Designing a minibinder against a DUF4878 domain-containing protein from Spirochaetota

The target is a DUF4878 domain-containing protein from Spirochaetota.
Target sequence: MKSKYFLLFCLLFIIFTSCSTEKQCAQTINKYISYSKEGQFDRIYNNLLTGPALDSFSYFVADMAQDKSSEKFNEIVNTYRKIKKIKIIQIEPYENDEVAIKFQLIRKDGVVEDTPWWRFKKEDGKMKIMKFSKH
Starting minibinder: SEEEEEILSELEDLLSELEDLLSELEEVSKSEEGKERRRRIRRAFIKVYEELIDIIEDALEKGSVKSPKIRKILSDIFLDAHYLYIFKLYEAQ

This is the structural model for those sequences.
């Protein structure tokens, strides 16, 4: 391989690795939405959350175990099913390998909604939701 | 404790504000003429929601609220606010 093509490959590799954190956070958000669409909130609790977000979500999992027929539960699931994709708008680095992400929810009907900021922390090689807020 | 009661009182007020904002949003015209008013109400809702969530998560993280009973109440308030955000904000359009 000629040296100029090797340098181009290295530059592209560097660019992709610098976006790794944002991509991992997007993967976690997409899994959160995917599990919500199927009412699999126990998988969110067990795999996607840490810290205060995990503590906050604990009642949600218990509520599912006791009343999966609730109208409130079904309305939440159905609302998530209207989401087509997300779009990350901002990323802010924090101490201790944490980042905050501002993103938009894009509905199947084209409506775009802003979210609260979510804060992420790296655990076991994965970016987990640490807080459903920025600070 | 007095600190825990102040936290719960503040959270109850913020939840009431979220409900009031959603009620206001449902009353605004869905026409083009109401578009800017609806946008402002949604922005206000997000700011109040973020403040409410910040208070809950900060209290749980710093351990200023250690009682399991109070921590469960905080989790319940979180779920109510989260459902208001996800369900009502999207369904009020």
């Amino acid at each position: 391989m000629k040296s100029k093509y090797f340098l181009l490959f290295c530059l592209l590799f560097i660019i992709f690795t610098s976006c790794s954190t944002e991509k991992q956070c997007a993967q976690t958000i997409n899994k959160y939405i995917s599990y919500s669409k199927e009412g699999q909130f126990d998988r969110i609790y067990n795999n996607l959350l840490t810290g205060p977000a995990l503590d906050s979500f604990s009642y949600f999992v218990a509520d599912m175990a006791q009343d999966k027929s609730s109208e409130k539960f079904n309305e939440i699931v159905n609302t998530y099913r209207k989401i087509k994709k997300i779009k990350i708008i901002q990323i802010e680095p924090y101490e201790n390998d944490e980042v905050a992400i501002k993103f938009q929810l894009i509905r199947k009907d084209g409506v775009v909604e802003d979210t609260p900021w979510w804060r992420f922390k790296k655990e076991d090689g994965k970016m987990k939701i640490m807080k459903f807020s920025k600070h | 404790s007095e600190e825990e009661e102040e936290i719960l009182s503040e959270l109850e007020d913020l939840l009431s504000e979220l409900e009031d904002l959603l009620s206001e949003l449902e009353e605004v015209s869905k026409s083009e003429e109401g578009k800017e008013r609806r946008r402002r109400i949604r922005r206000a809702f997000i700011k109040v929601y973020e403040e409410l969530i910040d208070i809950i998560e900060d209290a749980l993280e710093k351990g200023s609220v250690k009682s399991p009973k109070i921590r469960k109440i905080l989790s319940d308030i979180f779920l109510d606010a989260h459902y208001l955000y996800i369900f009502k904000l999207y369904e009020a359009q």
The structures and the effects on binding described here were all computed by a structure prediction model; they are presumably reasonable guesses, and none has been measured.

The first candidate carried the mutation I53->R, in the binder's second helix. It brought a large predicted loss, and the starting design stayed as the parent. I53 had packed against the target's F132. With arginine there, the model no longer placed the binder with confidence, so the new contacts cannot be read. A likely reason is that a long, charged side chain is a poor replacement for a greasy one facing an aromatic ring.

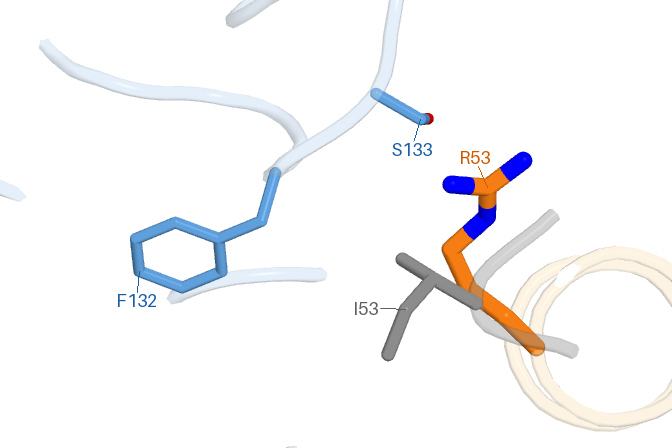
Close-up of I53->R, with the old side chain in gray, the new one in orange and the target's F132 and S133 in blue. Here and below, any dashes link polar atoms that lie close in one sampled model; the text follows the consensus of the predictions, so the two can differ.

Next came E50->M, also in the binder's second helix. The modelled interaction became far weaker, and the mutation was dropped. E50 had packed on the target's P116 and hydrogen-bonded to the backbone of its W117. The model again lost confidence in how the binder sits, leaving no reliable contacts for M50. Methionine cannot make the side-chain hydrogen bond that glutamate made, which probably contributed.

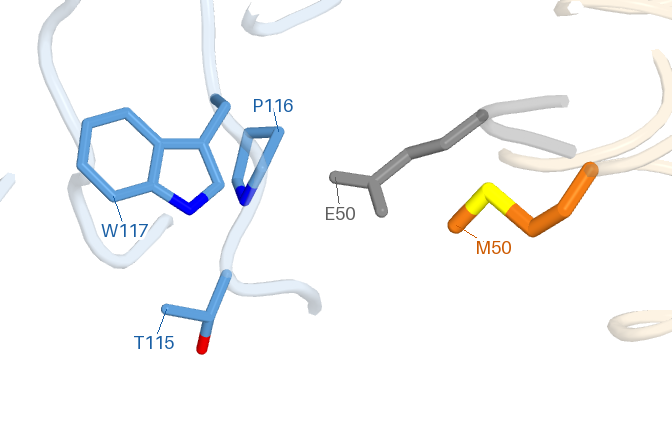
Close-up of E50->M beside the target's T115, P116 and W117.

The third candidate tested F87->K, in the binder's third helix. Predicted affinity increased, and K87 was carried into a new parent. F87 had packed on the target's E75, whereas K87 only grazes it. Elsewhere, the binder's E50 gained packing on the target's S133 and a hydrogenbond to the backbone of K134, while the binder's Y90 lost its contacts with T79, R107 and E113. Lysine's positive charge may suit the neighborhood of the acidic E75 better than a hydrophobic ring, although the direct contact is slight.

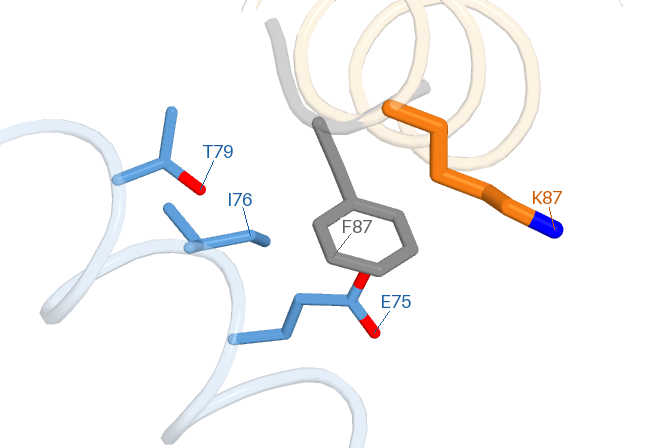
Close-up of F87->K with the target's E75, I76 and T79.

K88->R/A92->G followed, pairing a site in the third helix with one in the binder's C-terminal loop. This candidate scored below the parent, which was kept. R88 preserved the salt bridge that K88 had made with the target's E113. A92 had packed on that same glutamate, and G92 made no steady contact with the target. The two mutations were made together, so the predicted loss cannot be assigned to either, and the contacts alone do not settle it.

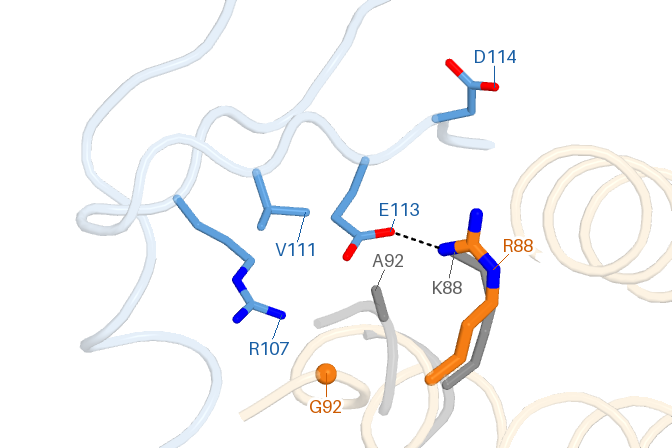
Close-up of K88->R/A92->G near the target's R107, V111, E113 and D114.

The next candidate had a single mutation, E61->S, toward the end of the binder's second helix. Predicted binding was essentially unchanged, and E61 was retained. The glutamate had packed on the target's P52 and formed a salt bridge with its K131; the serine kept only the packing. In the new model, the binder's D54 and D58 both formed salt bridges with K131, which may have made up for the lost charge. The binder's R71 and S75 lost polar contacts of their own.

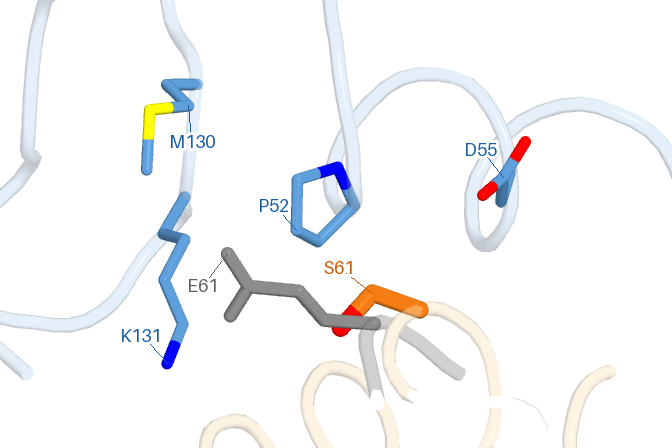
Close-up of E61->S with the target's P52, D55, M130 and K131.

A92->R returned to the C-terminal loop. It made no real difference to the modelled interaction, so the parent stood. A92's packing on the target's E113 disappeared, and R92 formed no steady contact in its place, not even with that acidic residue. The binder's F78 gained packing on the target's F60, and its Y90 on T79. Since the alanine's contact could be lost here at no predicted cost, that contact does not appear essential.

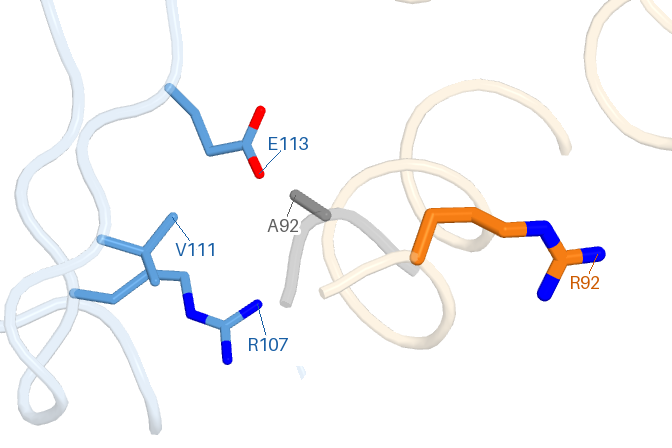
Close-up of A92->R near the target's R107, V111 and E113.

R42->K/D54->E changed two positions in the second helix, each keeping its charge. The pair was predicted to strengthen binding, and both mutations entered the parent. R42 had only brushed the target's E113 in that model, while K42 formed a salt bridge with it. D54 had hydrogen-bonded to the target's S133 and packed on H135; E54 packed on S133 alone. The new salt bridge is a plausible source of the gain, but this candidate does not separate the two changes.

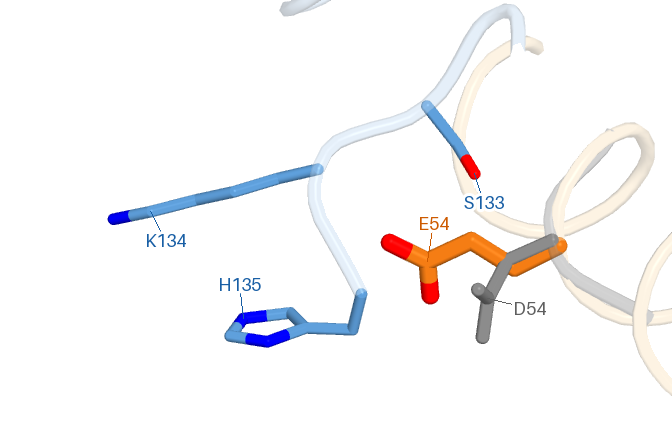
Close-up of D54->E, one of the two mutations, with the target's S133, K134 and H135.

K42->M then tested one of those positions alone. The modelled interaction got weaker, and K42 stayed. The lysine's salt bridge with the target's E113 vanished, and M42 made no steady contact with the target. Methionine has no charge to offer an acidic partner, which fits the predicted loss and suggests that a positive charge at position 42 is useful.

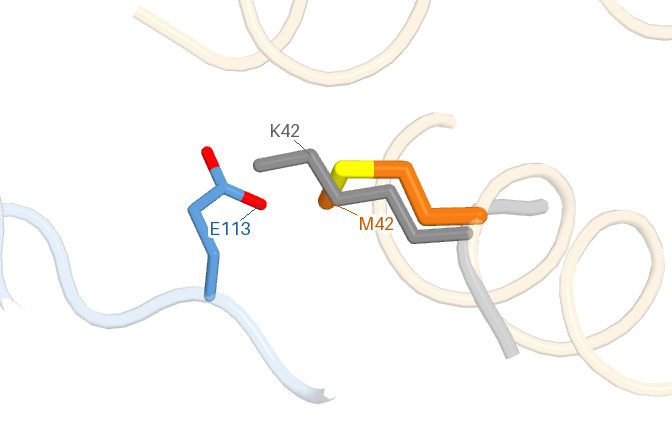
Close-up of K42->M with the target's E113.

The following candidate carried F78->Y, in the middle of the third helix. It scored above the parent and replaced it. F78 had packed on the target's S56, F57 and F132; Y78 packed on S56 and Y59. Nearby contacts shifted both ways: the binder's I46, E54 and E57 gained packing on the target's D114, H135 and F132 respectively, while R71 lost a salt bridge with D55. Tyrosine keeps the aromatic ring and adds a polar hydroxyl, which may suit this mixed surface.

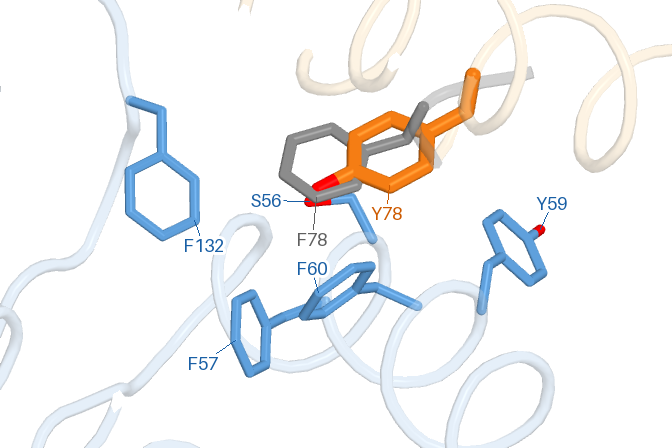
Close-up of F78->Y with the target's S56, F57, Y59, F60 and F132.

Three mutations in the third helix arrived together in L74->V/D80->N/Y90->A. Predicted affinity increased again, and all three were carried forward. L74 had barely met the target's Y59, and V74 had no steady contact; position 80 had none before or after. Y90 had packed on the target's K82, while A90 touched T79, K82 and R107 only lightly. The binder's Q93 gained packing on V111, but its K42 now sat near the like-charged R107. These contacts do not explain the gain, and no single mutation can be credited.

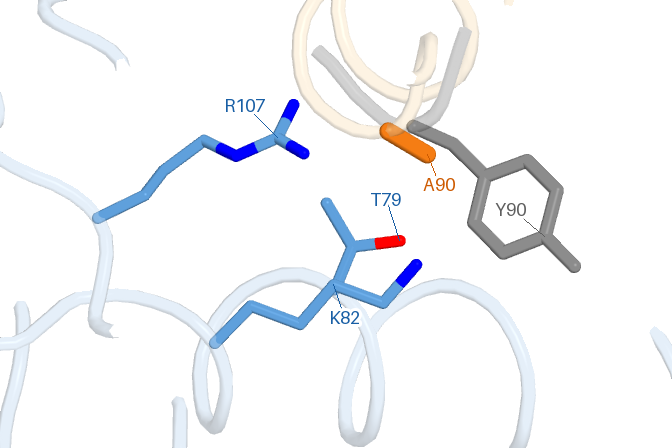
Close-up of Y90->A, one of the three mutations, with the target's T79, K82 and R107.

L89->I altered a residue near the end of the third helix. Predicted binding held steady, and L89 was kept. The leucine had packed on the target's T79, L105 and E113. Isoleucine retained the first two contacts and lost the third, while the hydrogen bond from the binder's backbone to R107 remained. The two side chains are similar in size and greasiness, which probably explains the small effect.

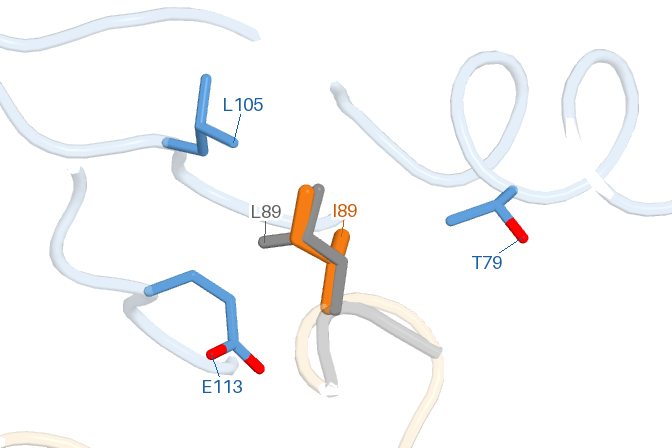
Close-up of L89->I with the target's T79, L105 and E113.

With S75->G, the side chain at a position in the third helix was removed. The candidate came out level with the parent, which was unchanged. S75 had packed on the target's Y59, and G75 scarcely reached it. Meanwhile, the backbone of the binder's R71 gained a hydrogen bond to Y59, and K42 no longer sat close to the like-charged R107. Serine is small, so its side chain probably had little to contribute here.

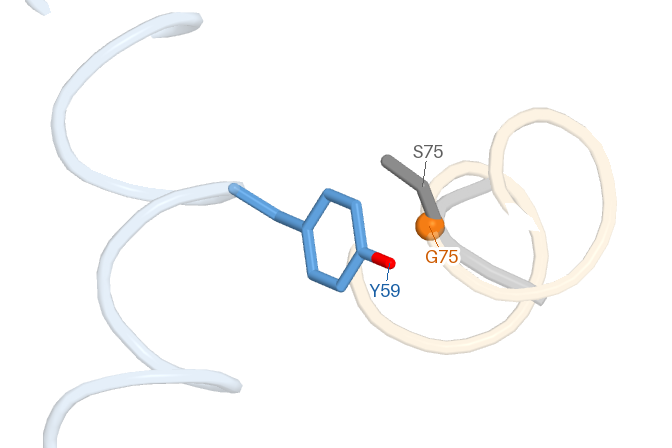
Close-up of S75->G beside the target's Y59.

Y49->M/E50->N/E61->F altered three residues along the second helix. A large predicted loss followed, and none of the three was kept. M49 made much less of the target's P116 than Y49 had. N50 kept packing on P116 and the hydrogen bond to the backbone of W117, but lost its contacts with W117's side, S133 and K134. F61 packed on G51 and P52 without the salt bridge to K131. The damage cannot be divided among the three, although losing that salt bridge had cost little when E61 became serine.

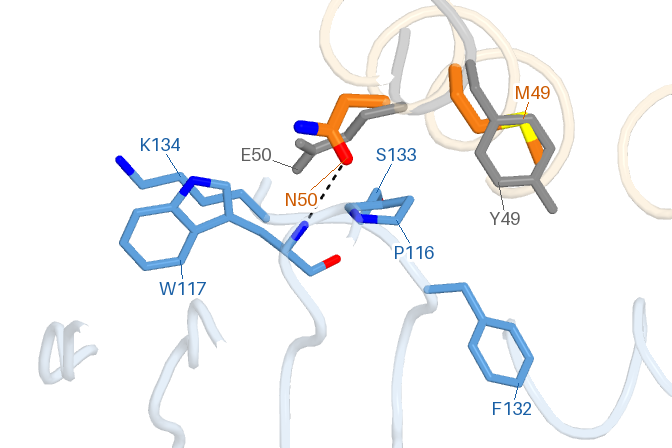
Close-up of Y49->M and E50->N, two of the three mutations, with the target's P116, W117, F132, S133 and K134.

E61->S was tried again, now in the improved background. Once more the predicted binding barely moved, and the parent kept E61. The salt bridge with the target's K131 was lost, and S61 made only light contact with P52. This time no replacement contacts appeared. The charge at position 61 therefore seems dispensable in the model, perhaps because it adds little to an already extensive interface.

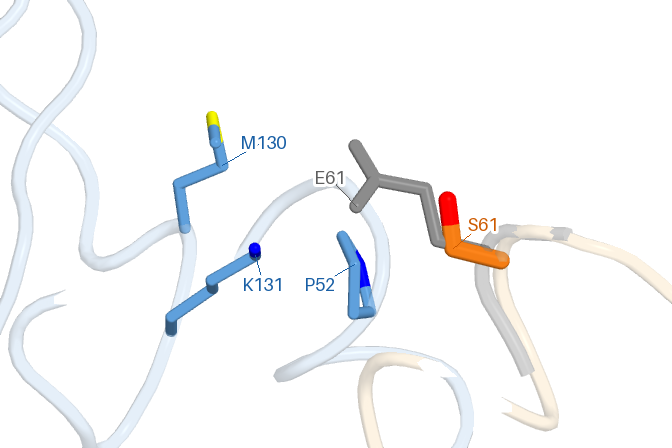
Close-up of E61->S in the later parent, with the target's P52, M130 and K131.

L60->A shortened a hydrophobic side chain next to that position. It was predicted to weaken binding severely, and L60 stayed. Both the leucine and the alanine packed on the target's D55 and S56, so the listed contacts at this site do not account for the size of the loss. The binder's E54 and E57 did lose packing on H135 and F132. Alanine's smaller hydrophobic surface is a possible cause.

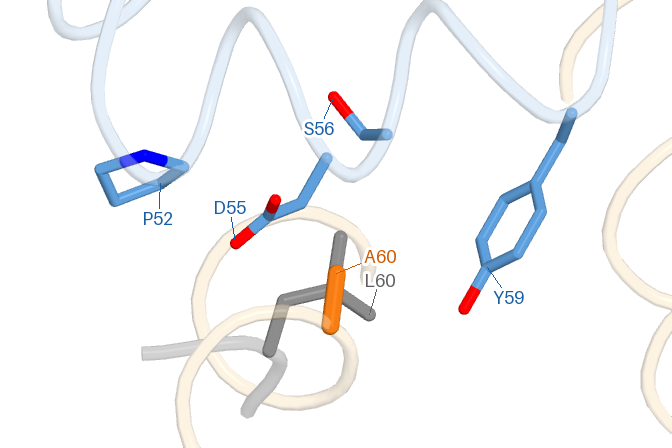
Close-up of L60->A with the target's P52, D55, S56 and Y59.

K87->R revisited a position already changed from phenylalanine. The modelled interaction was effectively the same, and lysine was retained. Both side chains only skimmed the target's E75. They also share a positive charge, which is probably why they were interchangeable.

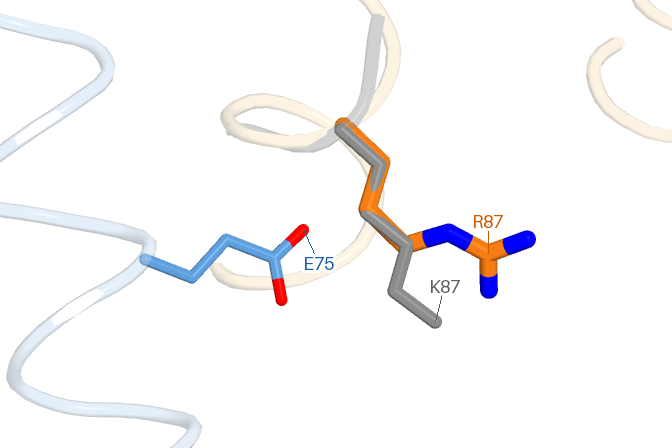
Close-up of K87->R with the target's E75.

I53->H/S75->G combined a second-helix mutation with one in the third helix. Predicted affinity showed no meaningful change, and neither mutation was adopted. H53 still packed on the target's F132, as I53 had. G75 again lost most of its contact with Y59, while the binder's E54 and E57 lost packing on S133 and F132. Histidine is aromatic and often neutral, which may explain why it was tolerated where arginine was not.

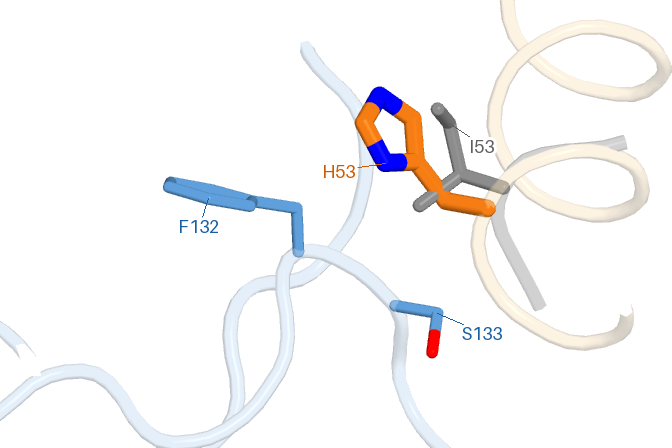
Close-up of I53->H, one of the two mutations, with the target's F132 and S133.

The best design overall was therefore the parent formed by L74->V/D80->N/Y90->A, which also carried R42->K, D54->E, F78->Y and F87->K. It is predicted to bind far better than the starting design.
Final design: SEEEEEILSELEDLLSELEDLLSELEEVSKSEEGKERRRRIKRAFIKVYEELIEIIEDALEKGSVKSPKIRKIVSDIYLNAHYLYIKKLAEAQ

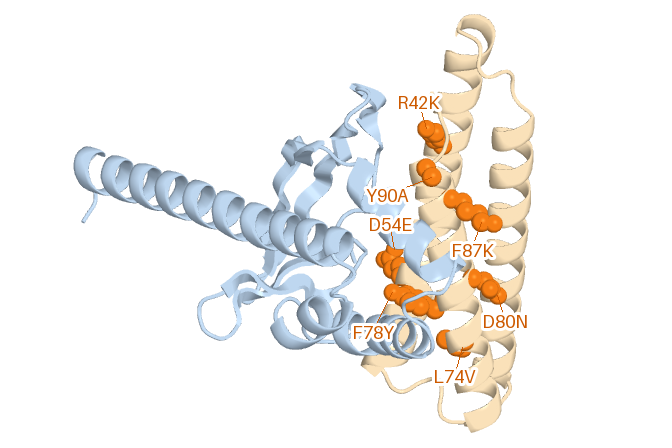
The whole modelled complex, with the target in pale blue, the binder in pale orange and the side chains that differ from the start shown as orange spheres.

The predictions favor a binder that lays two helices across this target and matches each patch in kind. On the second helix, position 42 wants a positive charge, preferably lysine, facing the target's E113. Position 50 is best left as glutamate, which packs on P116 and hydrogen-bonds to the backbone of W117 and K134; methionine was costly there, and asparagine appeared only in a costly combination. Position 53 needs a side chain that can rest on F132: isoleucine served, histidine seemed acceptable, and arginine should be avoided. Leucine at 60 should keep its bulk.

On the third helix, tyrosine at 78 is favored over phenylalanine beside S56 and Y59, and a positive charge at 87 over an aromatic ring near E75. A branched or straight greasy side chain at 89 suits T79 and L105. Positions 61 and 75 tolerated small replacements, so they are reasonable places to make changes for other purposes. Position 92 accepted arginine, while glycine there was tried only alongside K88->R and remains doubtful. The benefits of V74, N80 and A90 were seen only together, as were those of K42 and E54, so testing them singly would show which ones matter.